Target, a DUF2249 domain-containing protein from Pleomorphomonas: MTDTATRDLELDVRGLPCVNRRAIIFGSFDRLADGESLVVINDHEPVGLRGHFEDIVPGRYRWEALPRTDEAFRVRITRAAFDPELAREGAAALAALARHSCDH

Starting nanobody, numbered sequentially along the chain: QVQLVESGGGMVQPGGSLRLSCAASGFIFSDYALSWVRRAPGKGPEWVSSIFTLGGLTLYADSVKGRFTISRDNAKNTLYLQMNSLKPEDTALYYCAKFNFDPGKVYFDWGQGTQVTVSS

The predicted pose of the binder on its target:
Amino acid sequence: MTDTATRDLELDVRGLPCVNRRAIIFGSFDRLADGESLVVINDHEPVGLRGHFEDIVPGRYRWEALPRTDEAFRVRITRAAFDPELAREGAAALAALARHSCDH
Amino acid sequence: QVQLVESGGGMVQPGGSLRLSCAASGFIFSDYALSWVRRAPGKGPEWVSSIFTLGGLTLYADSVKGRFTISRDNAKNTLYLQMNSLKPEDTALYYCAKFNFDPGKVYFDWGQGTQVTVSS
């Protein structure tokens, strides 16, 4: 390959025990260069996963929900150098998710 | 050849403490995320904790958060797990694991494990 475009790593965790998913997702994120992405494919909405990213790497990631199906919830997570605006965006997004969870 | 050698296991009473070590060789230690994984009798592997290359970032399973502390010493090529407030449910064979990332493939290298037994 003499010419390469940036590619998303797809990481399908639907077949993995829930206890192991976090380690594999963050292990993969740790290997990304800034600007590189992974796409996590989950069997349910990953409500808690964003909370973990906010706990561990506030301001160092971008989060983009992708089109989903009945069987697949997809999110693109991009590694970034620390950016205060990303930190504010992540905190705001987490607060919004907490309000929705409380509505049940 | 990647080698991971765990030590520091033993028998302790509930509420006790142990410190596990994992001596690593055969790879550039500081370039890789490392994990502790445990296997209780008759059960599959359960992830316990990871420490990443980025700024000493750490992650814990909910069942051990607040009781266990993962750390690494890159100068000694050694991973540690400080285990406090041990419970009988923590009884397991504890493995050191090296995270590997190849395009399209994620896998772990494992040590042989060290036994932790928590009982009266």
């Amino acid at each position: 390959m003499t010419d390469t475009a940036t590619r998303d790593l797809e990481l399908d965790v639907r077949g993995l025990p829930c206890v192991n998913r976090r380690a594999i997702i963050f292990g993969s994120f740790d290997r990304l260069a800034d600007g590189e992405s992974l796409v996590v494919i989950n069997d349910h909405e990953p409500v808690g996963l964003r909370g973990h990213f906010e706990d561990i790497v506030p301001g160092r990631y971008r989060w983009e929900a992708l089109p989903r199906t009945d069987e697949a919830f997809r999110v693109r997570i991009t590694r970034a150098a620390f950016d205060p605006e990303l930190a504010r965006e992540g905190a705001a997004a987490l607060a919004a998710l907490a309000r929705h969870s409380c509505d049940h | 050849q990647v080698q991971l050698v765990e030590s520091g296991g033993g028998m302790v009473q509930p509420g006790g403490s142990l410190r596990l070590s994992c001596a690593a060789s055969g790879f550039i230690f500081s370039d890789y995320a490392l994990s502790w994984v445990r296997r209780a009798p008759g059960k599959g592997p359960e992830w316990v904790s990871s420490i990443f290359t980025l700024g000493g970032l750490t992650l814990y399973a909910d069942s051990v958060k607040g009781r266990f502390t993962i750390s690494r010493d890159n100068a000694k090529n050694t991973l540690y797990l400080q285990m406090n407030s041990l419970k009988p449910e923590d009884t397991a064979l504890y493995y050191c694991a090296k995270f590997n990332f190849d395009p399209g493939k994620v896998y772990f290298d494992w040590g042989q494990g060290t036994q932790v037994t928590v009982s009266s």

Every structure here is modelled, and every verdict on binding is a prediction drawn from those models, not a measurement.

## Mutant 1: positions 32 and 50

Changing the binder's Y to R at position 32 and S to R at position 50 seems to hurt predicted binding badly. In the incumbent, the best design so far, Y32 of CDR1 rests against target R31, and S50 of CDR2 grazes target A23. The mutant has no reliable pose, so charge repulsion at 32 and crowding at 50 are only inferences. Neither mutation is kept.

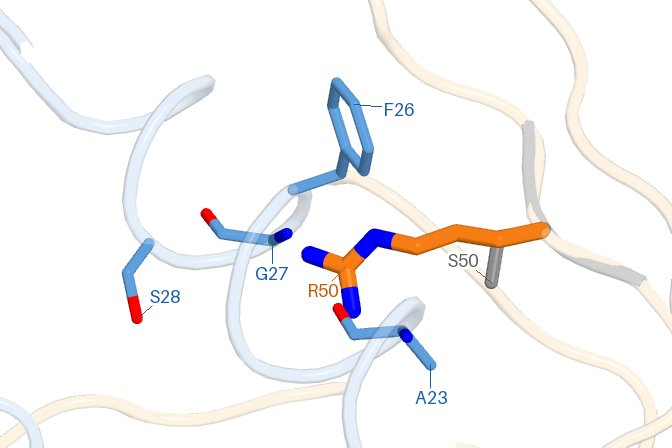
S to R at position 50, overlaid on the earlier pose near target A23, F26 and G27, with the old side chain gray, the new one orange and target residues blue. In every panel, a dashed line is a polar contact in that particular model; the text counts only contacts that most of the models share.

## Mutant 2: positions 59 and 108

L to N at position 59, with F to L at position 108, greatly hurts modelled binding. Binder L59 (CDR2) lies against target R22, F26 and I56, while binder F108 (CDR3) meets target I24. The model cannot place the mutant with confidence. A polar amide may suit the greasy F26 and I56 patch poorly, though either mutation could be responsible. Both are dropped.

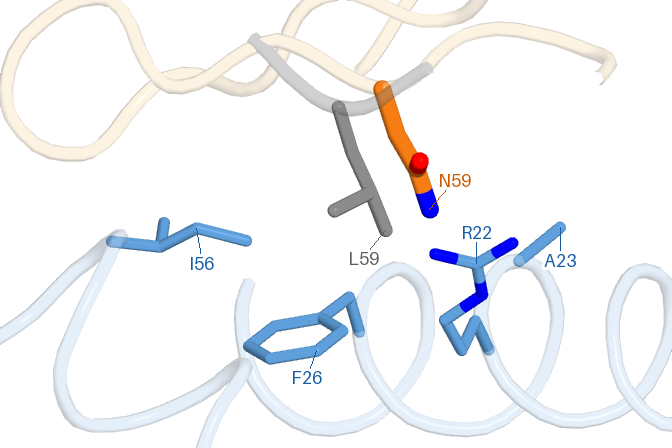
L to N at position 59, with target R22, F26 and I56.

## Mutant 3: positions 53 and 99

Introduced into the incumbent, T to H at position 53 and F to L at position 99 produce a large predicted loss in binding. Binder T53 (CDR2) hydrogen-bonds to target D30 through backbone and side chain, and binder F99 (CDR3) spans target I24, G27, S28 and R31. No dependable pose emerges. Histidine may not reproduce the hydroxyl's geometry, and leucine may cover less of the helix. The incumbent stays.

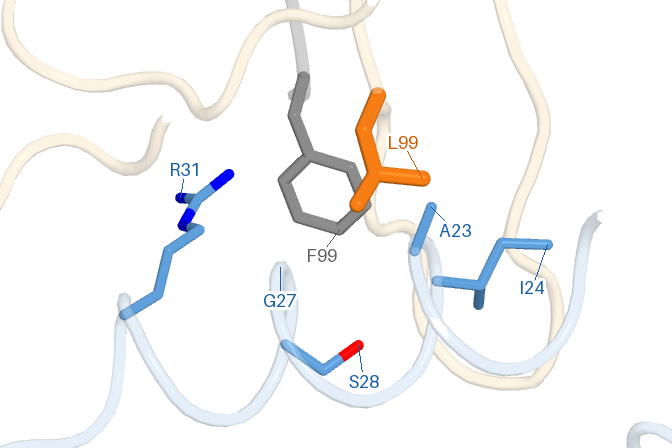
F to L at position 99, with target I24, G27, S28 and R31.

## Mutant 4: positions 31 and 33

If the binder takes on D to G at position 31 and A to T at position 33, its engagement is expected to be preserved. In CDR1, glycine retains the backbone hydrogen bond to target R31, and threonine hydrogen-bonds to target D30, which alanine only brushes. Binder F52 loses contact with target G27, perhaps offsetting the new bond. The pair is not adopted.

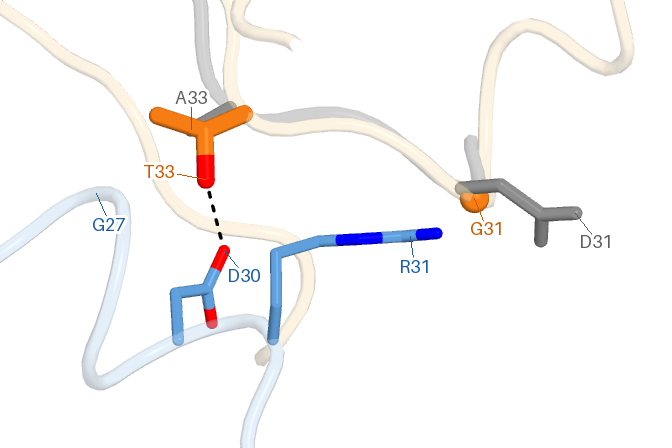
D to G at position 31 and A to T at position 33, with target G27, D30 and R31.

## Mutant 5: position 33

Per the model, binding after A to T at position 33 alone moves neither up nor down. The hydrogen bond to target D30 appears again, while binder F52 comes off target G27 and binder F108 off target I24. This looks like an even trade of packing for polar contact, and the incumbent stands.

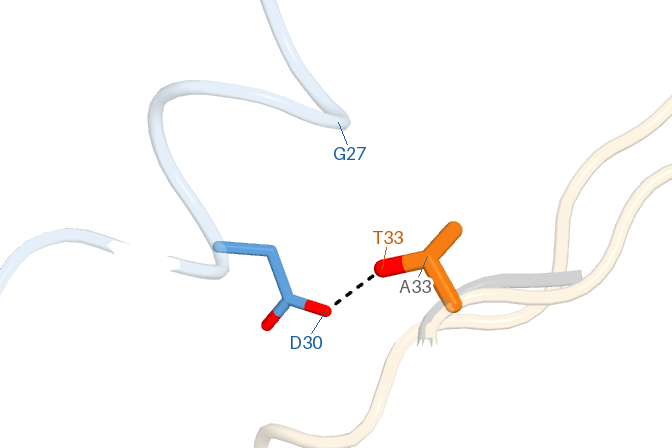
A to T at position 33, with target G27 and D30.

## Mutant 6: position 31

The mutant with D to T at position 31 is predicted to perform on par with the incumbent. Aspartate, glycine and threonine all make the same backbone hydrogen bond to target R31, suggesting that this side chain matters little. The mutation is not kept.

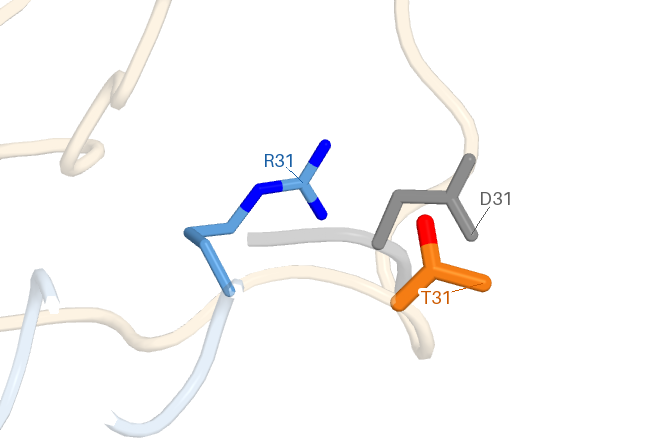
D to T at position 31, with target R31.

## Mutant 7: position 33

Changing A to K at position 33 seems to hurt computed binding severely. Lysine could in principle pair with target D30, which alanine just reaches, but the model finds no convincing complex. Since alanine and threonine are both accommodated, the site probably lacks room for a long side chain. Lysine is discarded.

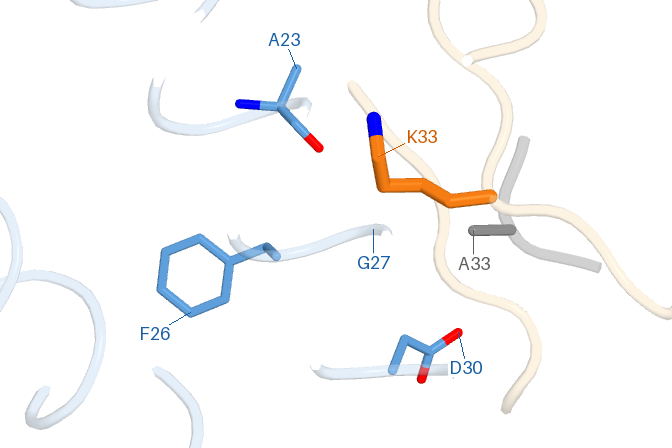
A to K at position 33, with target F26, G27 and D30.

## Mutant 8: positions 50 and 101

S to G at position 50, with F to L at position 101, is neutral for predicted binding. Glycine gives up serine's light touch on target A23. In CDR3, leucine keeps phenylalanine's contacts with target L9 and R31 and adds target S28, so a ring seems unnecessary there. Binder F108 loses target I24. The incumbent is unchanged.

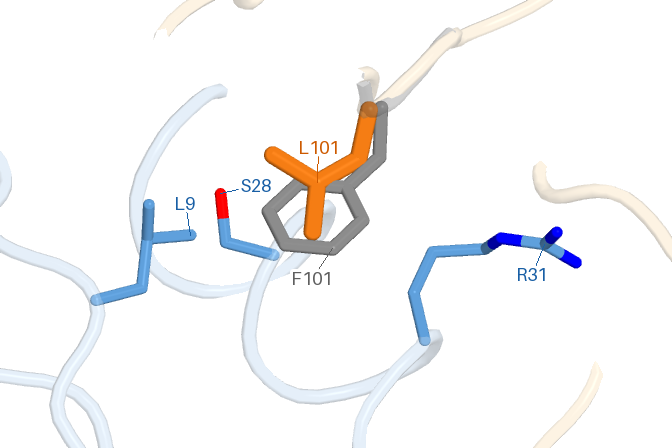
F to L at position 101, with target L9, S28 and R31.

## Mutant 9: positions 32 and 57

Introducing Y to S at position 32 and L to D at position 57 produces a loss in modelled binding. The incumbent's Y32 leans on target R31, and its L57 (CDR2) on target I56. The mutant's pose is uncertain. Serine offers less packing surface, and a carboxylate is a poor partner for isoleucine, so either could contribute. Both are dropped.

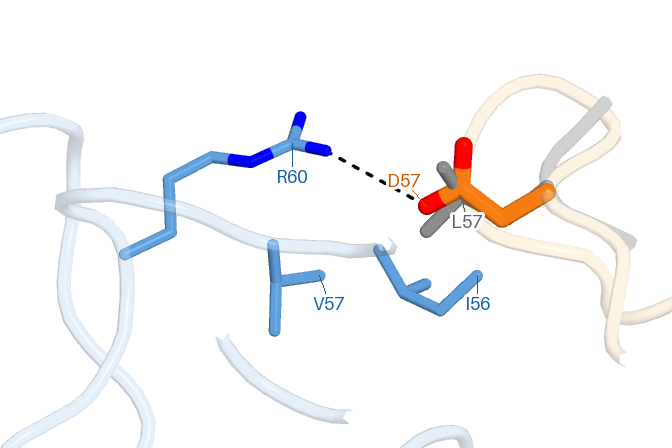
L to D at position 57, with target I56, V57 and R60.

## Mutant 10: positions 32 and 106

With Y to D at position 32 and V to Y at position 106, the binder's engagement is predicted to be preserved. Aspartate replaces packing against target R31 with a salt bridge. In CDR3, Y106 keeps valine's contact with target I24 and reaches target L11, while P103 gains target L9.

These gains may be cancelled elsewhere: binder K98 comes near the like-charged target R31, binder D31 loses its backbone bond to that arginine, and binder F108 leaves target I24. Neither mutation goes forward.

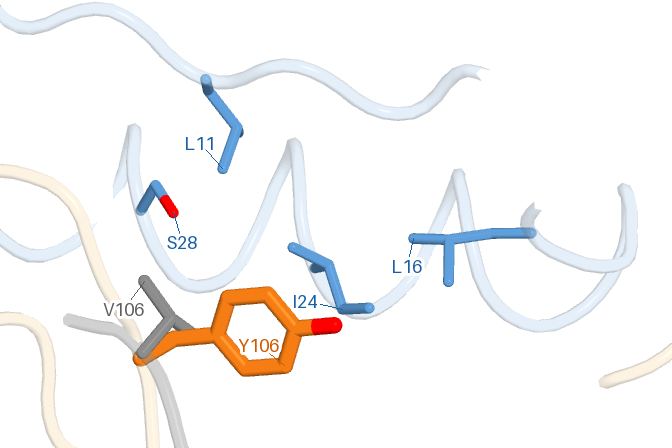
V to Y at position 106, with target L11 and I24.

## Mutant 11: position 53

Per the model, binding after T to Y at position 53 moves sharply downward. Threonine sits against target D30 and hydrogen-bonds to it, whereas the tyrosine mutant has no trustworthy placement. Tyrosine also has a hydroxyl, but its bulky ring probably holds it too far out. Threonine stays.

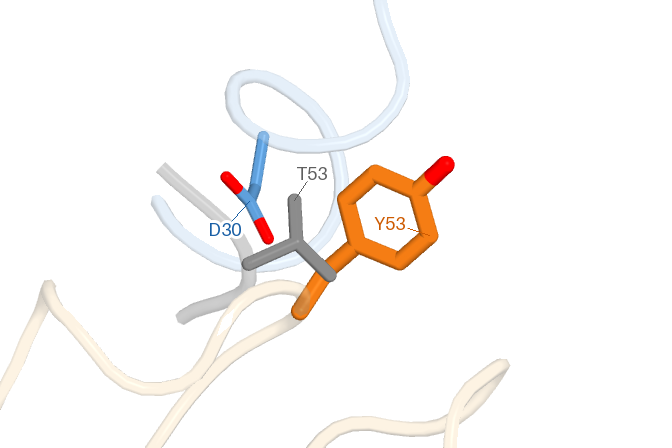
T to Y at position 53, with target D30.

## Mutant 12: positions 58 and 108

The mutant with T to W at position 58 and F to M at position 108 performs far worse than the incumbent in the prediction. Binder T58 (CDR2) has no persistent target contact, and binder F108 touches target I24. Other mutants lose that contact without a net cost, and this one yields no clear pose, so the contacts do not explain the drop. Both mutations are discarded.

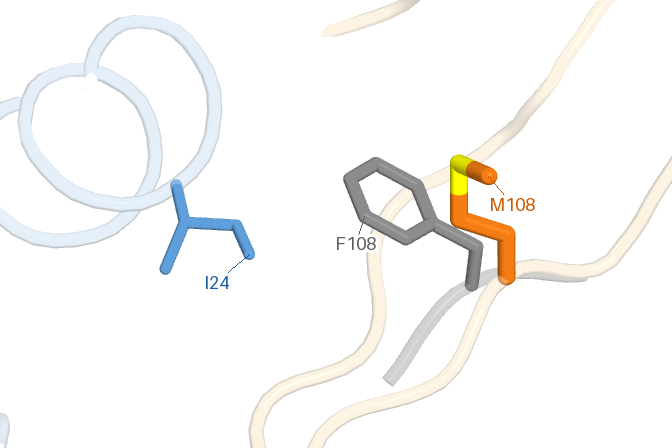
F to M at position 108, with target I24.

## Mutant 13: position 52

Changing F to N at position 52 seems to hurt predicted binding greatly. This CDR2 ring covers target F26, G27 and D30, and with asparagine the model settles on no firm arrangement. A short polar side chain probably cannot replace the nonpolar packing. The incumbent stays.

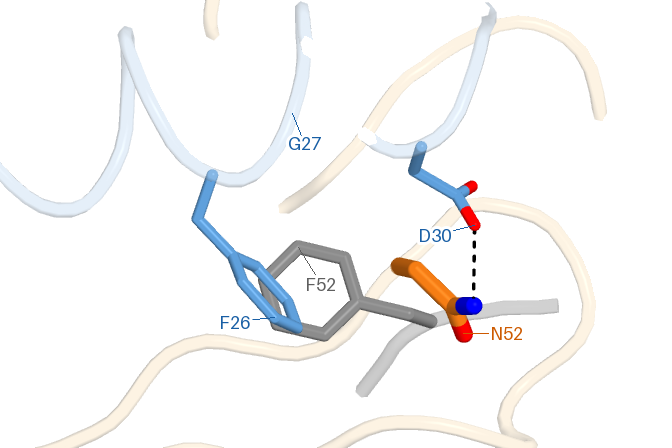
F to N at position 52, with target F26, G27 and D30.

## Mutant 14: position 59

L to F at position 59 strongly hurts computed binding. Leucine fits among target R22, F26 and I56, while phenylalanine leaves the pose unresolved. Hydrophobicity alone appears insufficient, and the rigid ring may be too large for the space. Leucine is retained.

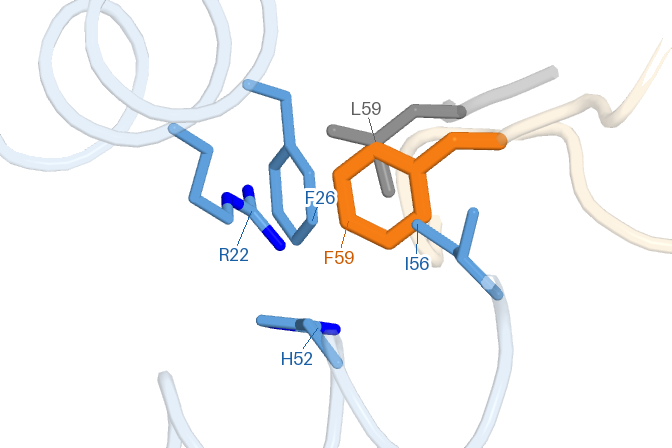
L to F at position 59, with target R22, F26, H52 and I56.

## Mutant 15: positions 52 and 101

Introduced into the incumbent, F to M at position 52 and F to L at position 101 produce a predicted gain in binding. Binder M52 holds target F26 and D30 but no longer touches G27. Binder L101 again adds target S28 to L9 and R31, and binder F108 loses target I24.

Flexible, nonpolar methionine may fit the helix more comfortably than a ring. Leucine at 101 also appears in the neutral mutant 8, but neither mutation is tested alone, so the credit belongs to the pair. This mutant becomes the incumbent.

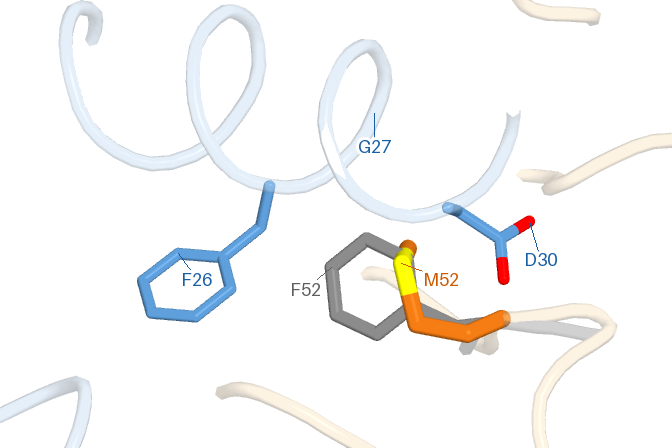
F to M at position 52, with target F26, G27 and D30.

## Mutant 16: positions 59 and 99

If the binder takes on L to N at position 59 and F to W at position 99, its engagement is expected to be severely impaired. The incumbent's L59 contacts target F26 and I56, and its F99 lies across target G27, S28 and R31. The mutant cannot be placed reliably. Asparagine at 59 again accompanies a large loss, though tryptophan may also crowd the helix. Neither is kept.

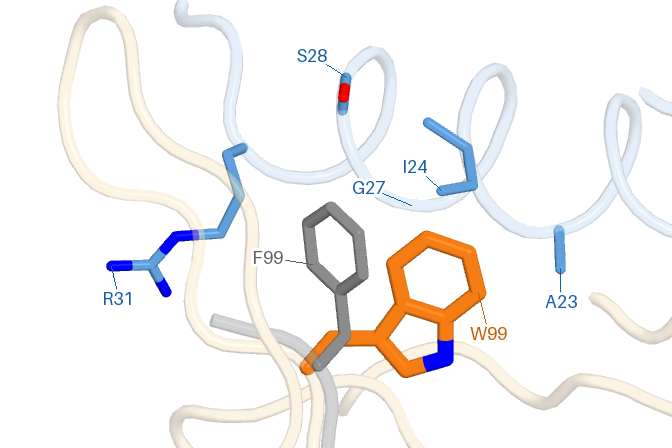
F to W at position 99, overlaid on the earlier pose, with target G27, S28 and R31.

## Mutant 17: position 33

Per the model, binding after A to T at position 33 moves upward from the current incumbent. Where alanine only skims target D30, threonine hydrogen-bonds to it and now also nestles against target G27.

The same mutation is neutral in mutant 5, where binder F52 loses its contact with target G27. Binder M52 has no such contact to lose and may leave threonine more room, although the backgrounds also differ at position 101. T33 joins M52 and L101 in the incumbent.

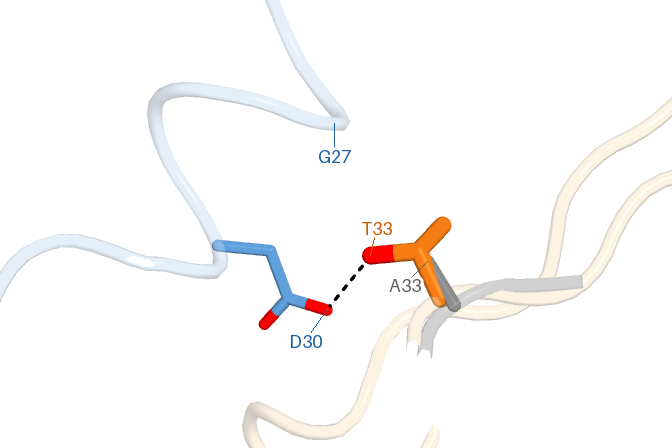
A to T at position 33, with target G27 and D30.

## Mutant 18: positions 52 and 54

The mutant with M to F at position 52 and L to I at position 54 is predicted to perform far worse than the incumbent. Binder F52 keeps target F26 and D30 and adds I56, and binder F99 regains target I24. In CDR2, I54 touches target F29 and R79 instead of R60 and lacks leucine's backbone hydrogen bond to target D30.

Isoleucine's branch near the backbone may disturb that bond, or the restored ring may compete with binder T33. The added contacts evidently do not compensate, and both mutations are dropped.

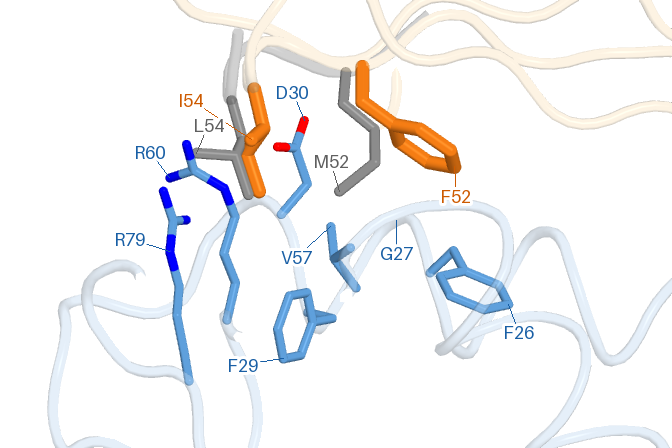
M to F at position 52 and L to I at position 54, with target F26, F29, D30, R60 and R79.

## Mutant 19: positions 32 and 52

Changing Y to E at position 32 and M to R at position 52 seems to hurt modelled binding badly. Binder Y32 rests on target R31, and binder M52 on target F26 and D30. The new charges look complementary, yet no credible pose results. Aspartate at 32 is tolerated in mutant 10, which casts suspicion on arginine beside target F26 without isolating it. The incumbent stays.

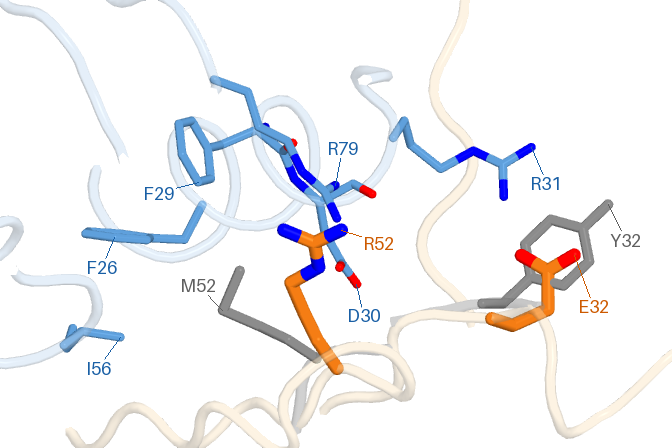
Y to E at position 32 and M to R at position 52, overlaid on the earlier pose, with target F26, D30 and R31.

## Final design

The best design is mutant 17, carrying A to T at position 33, F to M at position 52 and F to L at position 101. It is predicted to bind far better than the start, with moderate confidence in the modelled interface.

Final sequence: QVQLVESGGGMVQPGGSLRLSCAASGFIFSDYTLSWVRRAPGKGPEWVSSIMTLGGLTLYADSVKGRFTISRDNAKNTLYLQMNSLKPEDTALYYCAKFNLDPGKVYFDWGQGTQVTVSS

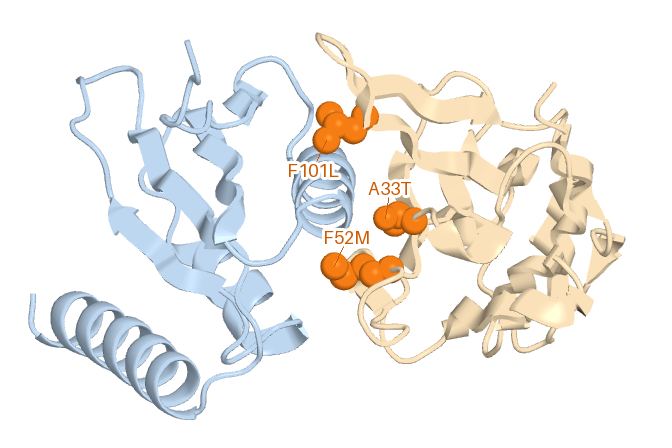
The final complex, with the target pale blue, the binder pale orange and the side chains that differ from the start as orange spheres.

## What this target wants

The predictions favor a binder that covers the target's helical surface around F26 to R31 and supplies hydrogen bonds to target D30. Those bonds come from compact threonines at binder positions 33 and 53 and from backbone contacts at 53 and 54. Threonine at 33 helps only in the background carrying M52 and L101, so a neutral mutation can merit retesting once its neighbors change.

Around this polar center, the models favor well-fitted nonpolar side chains: methionine at 52 against target F26, leucines at 57 and 59 against target I56, and phenylalanine at 99 with leucine at 101 against target S28 and R31. The framework also contributes, though no mutant tests it. Binder W47 lies against target V19, N20, R22 and A23, and binder D62 forms a salt bridge with target R22. Binder position 31 acts through its backbone and tolerates the substitutions tried.

The predictions most clearly disfavor lysine at binder position 33, asparagine at 52, and aromatic bulk at 53 or 59. Paired mutations also caution against asparagine at 59, charge at 52 or 57, isoleucine at 54 and resizing the side chain at 99. An added contact or a nearby opposite charge does not by itself improve predicted binding.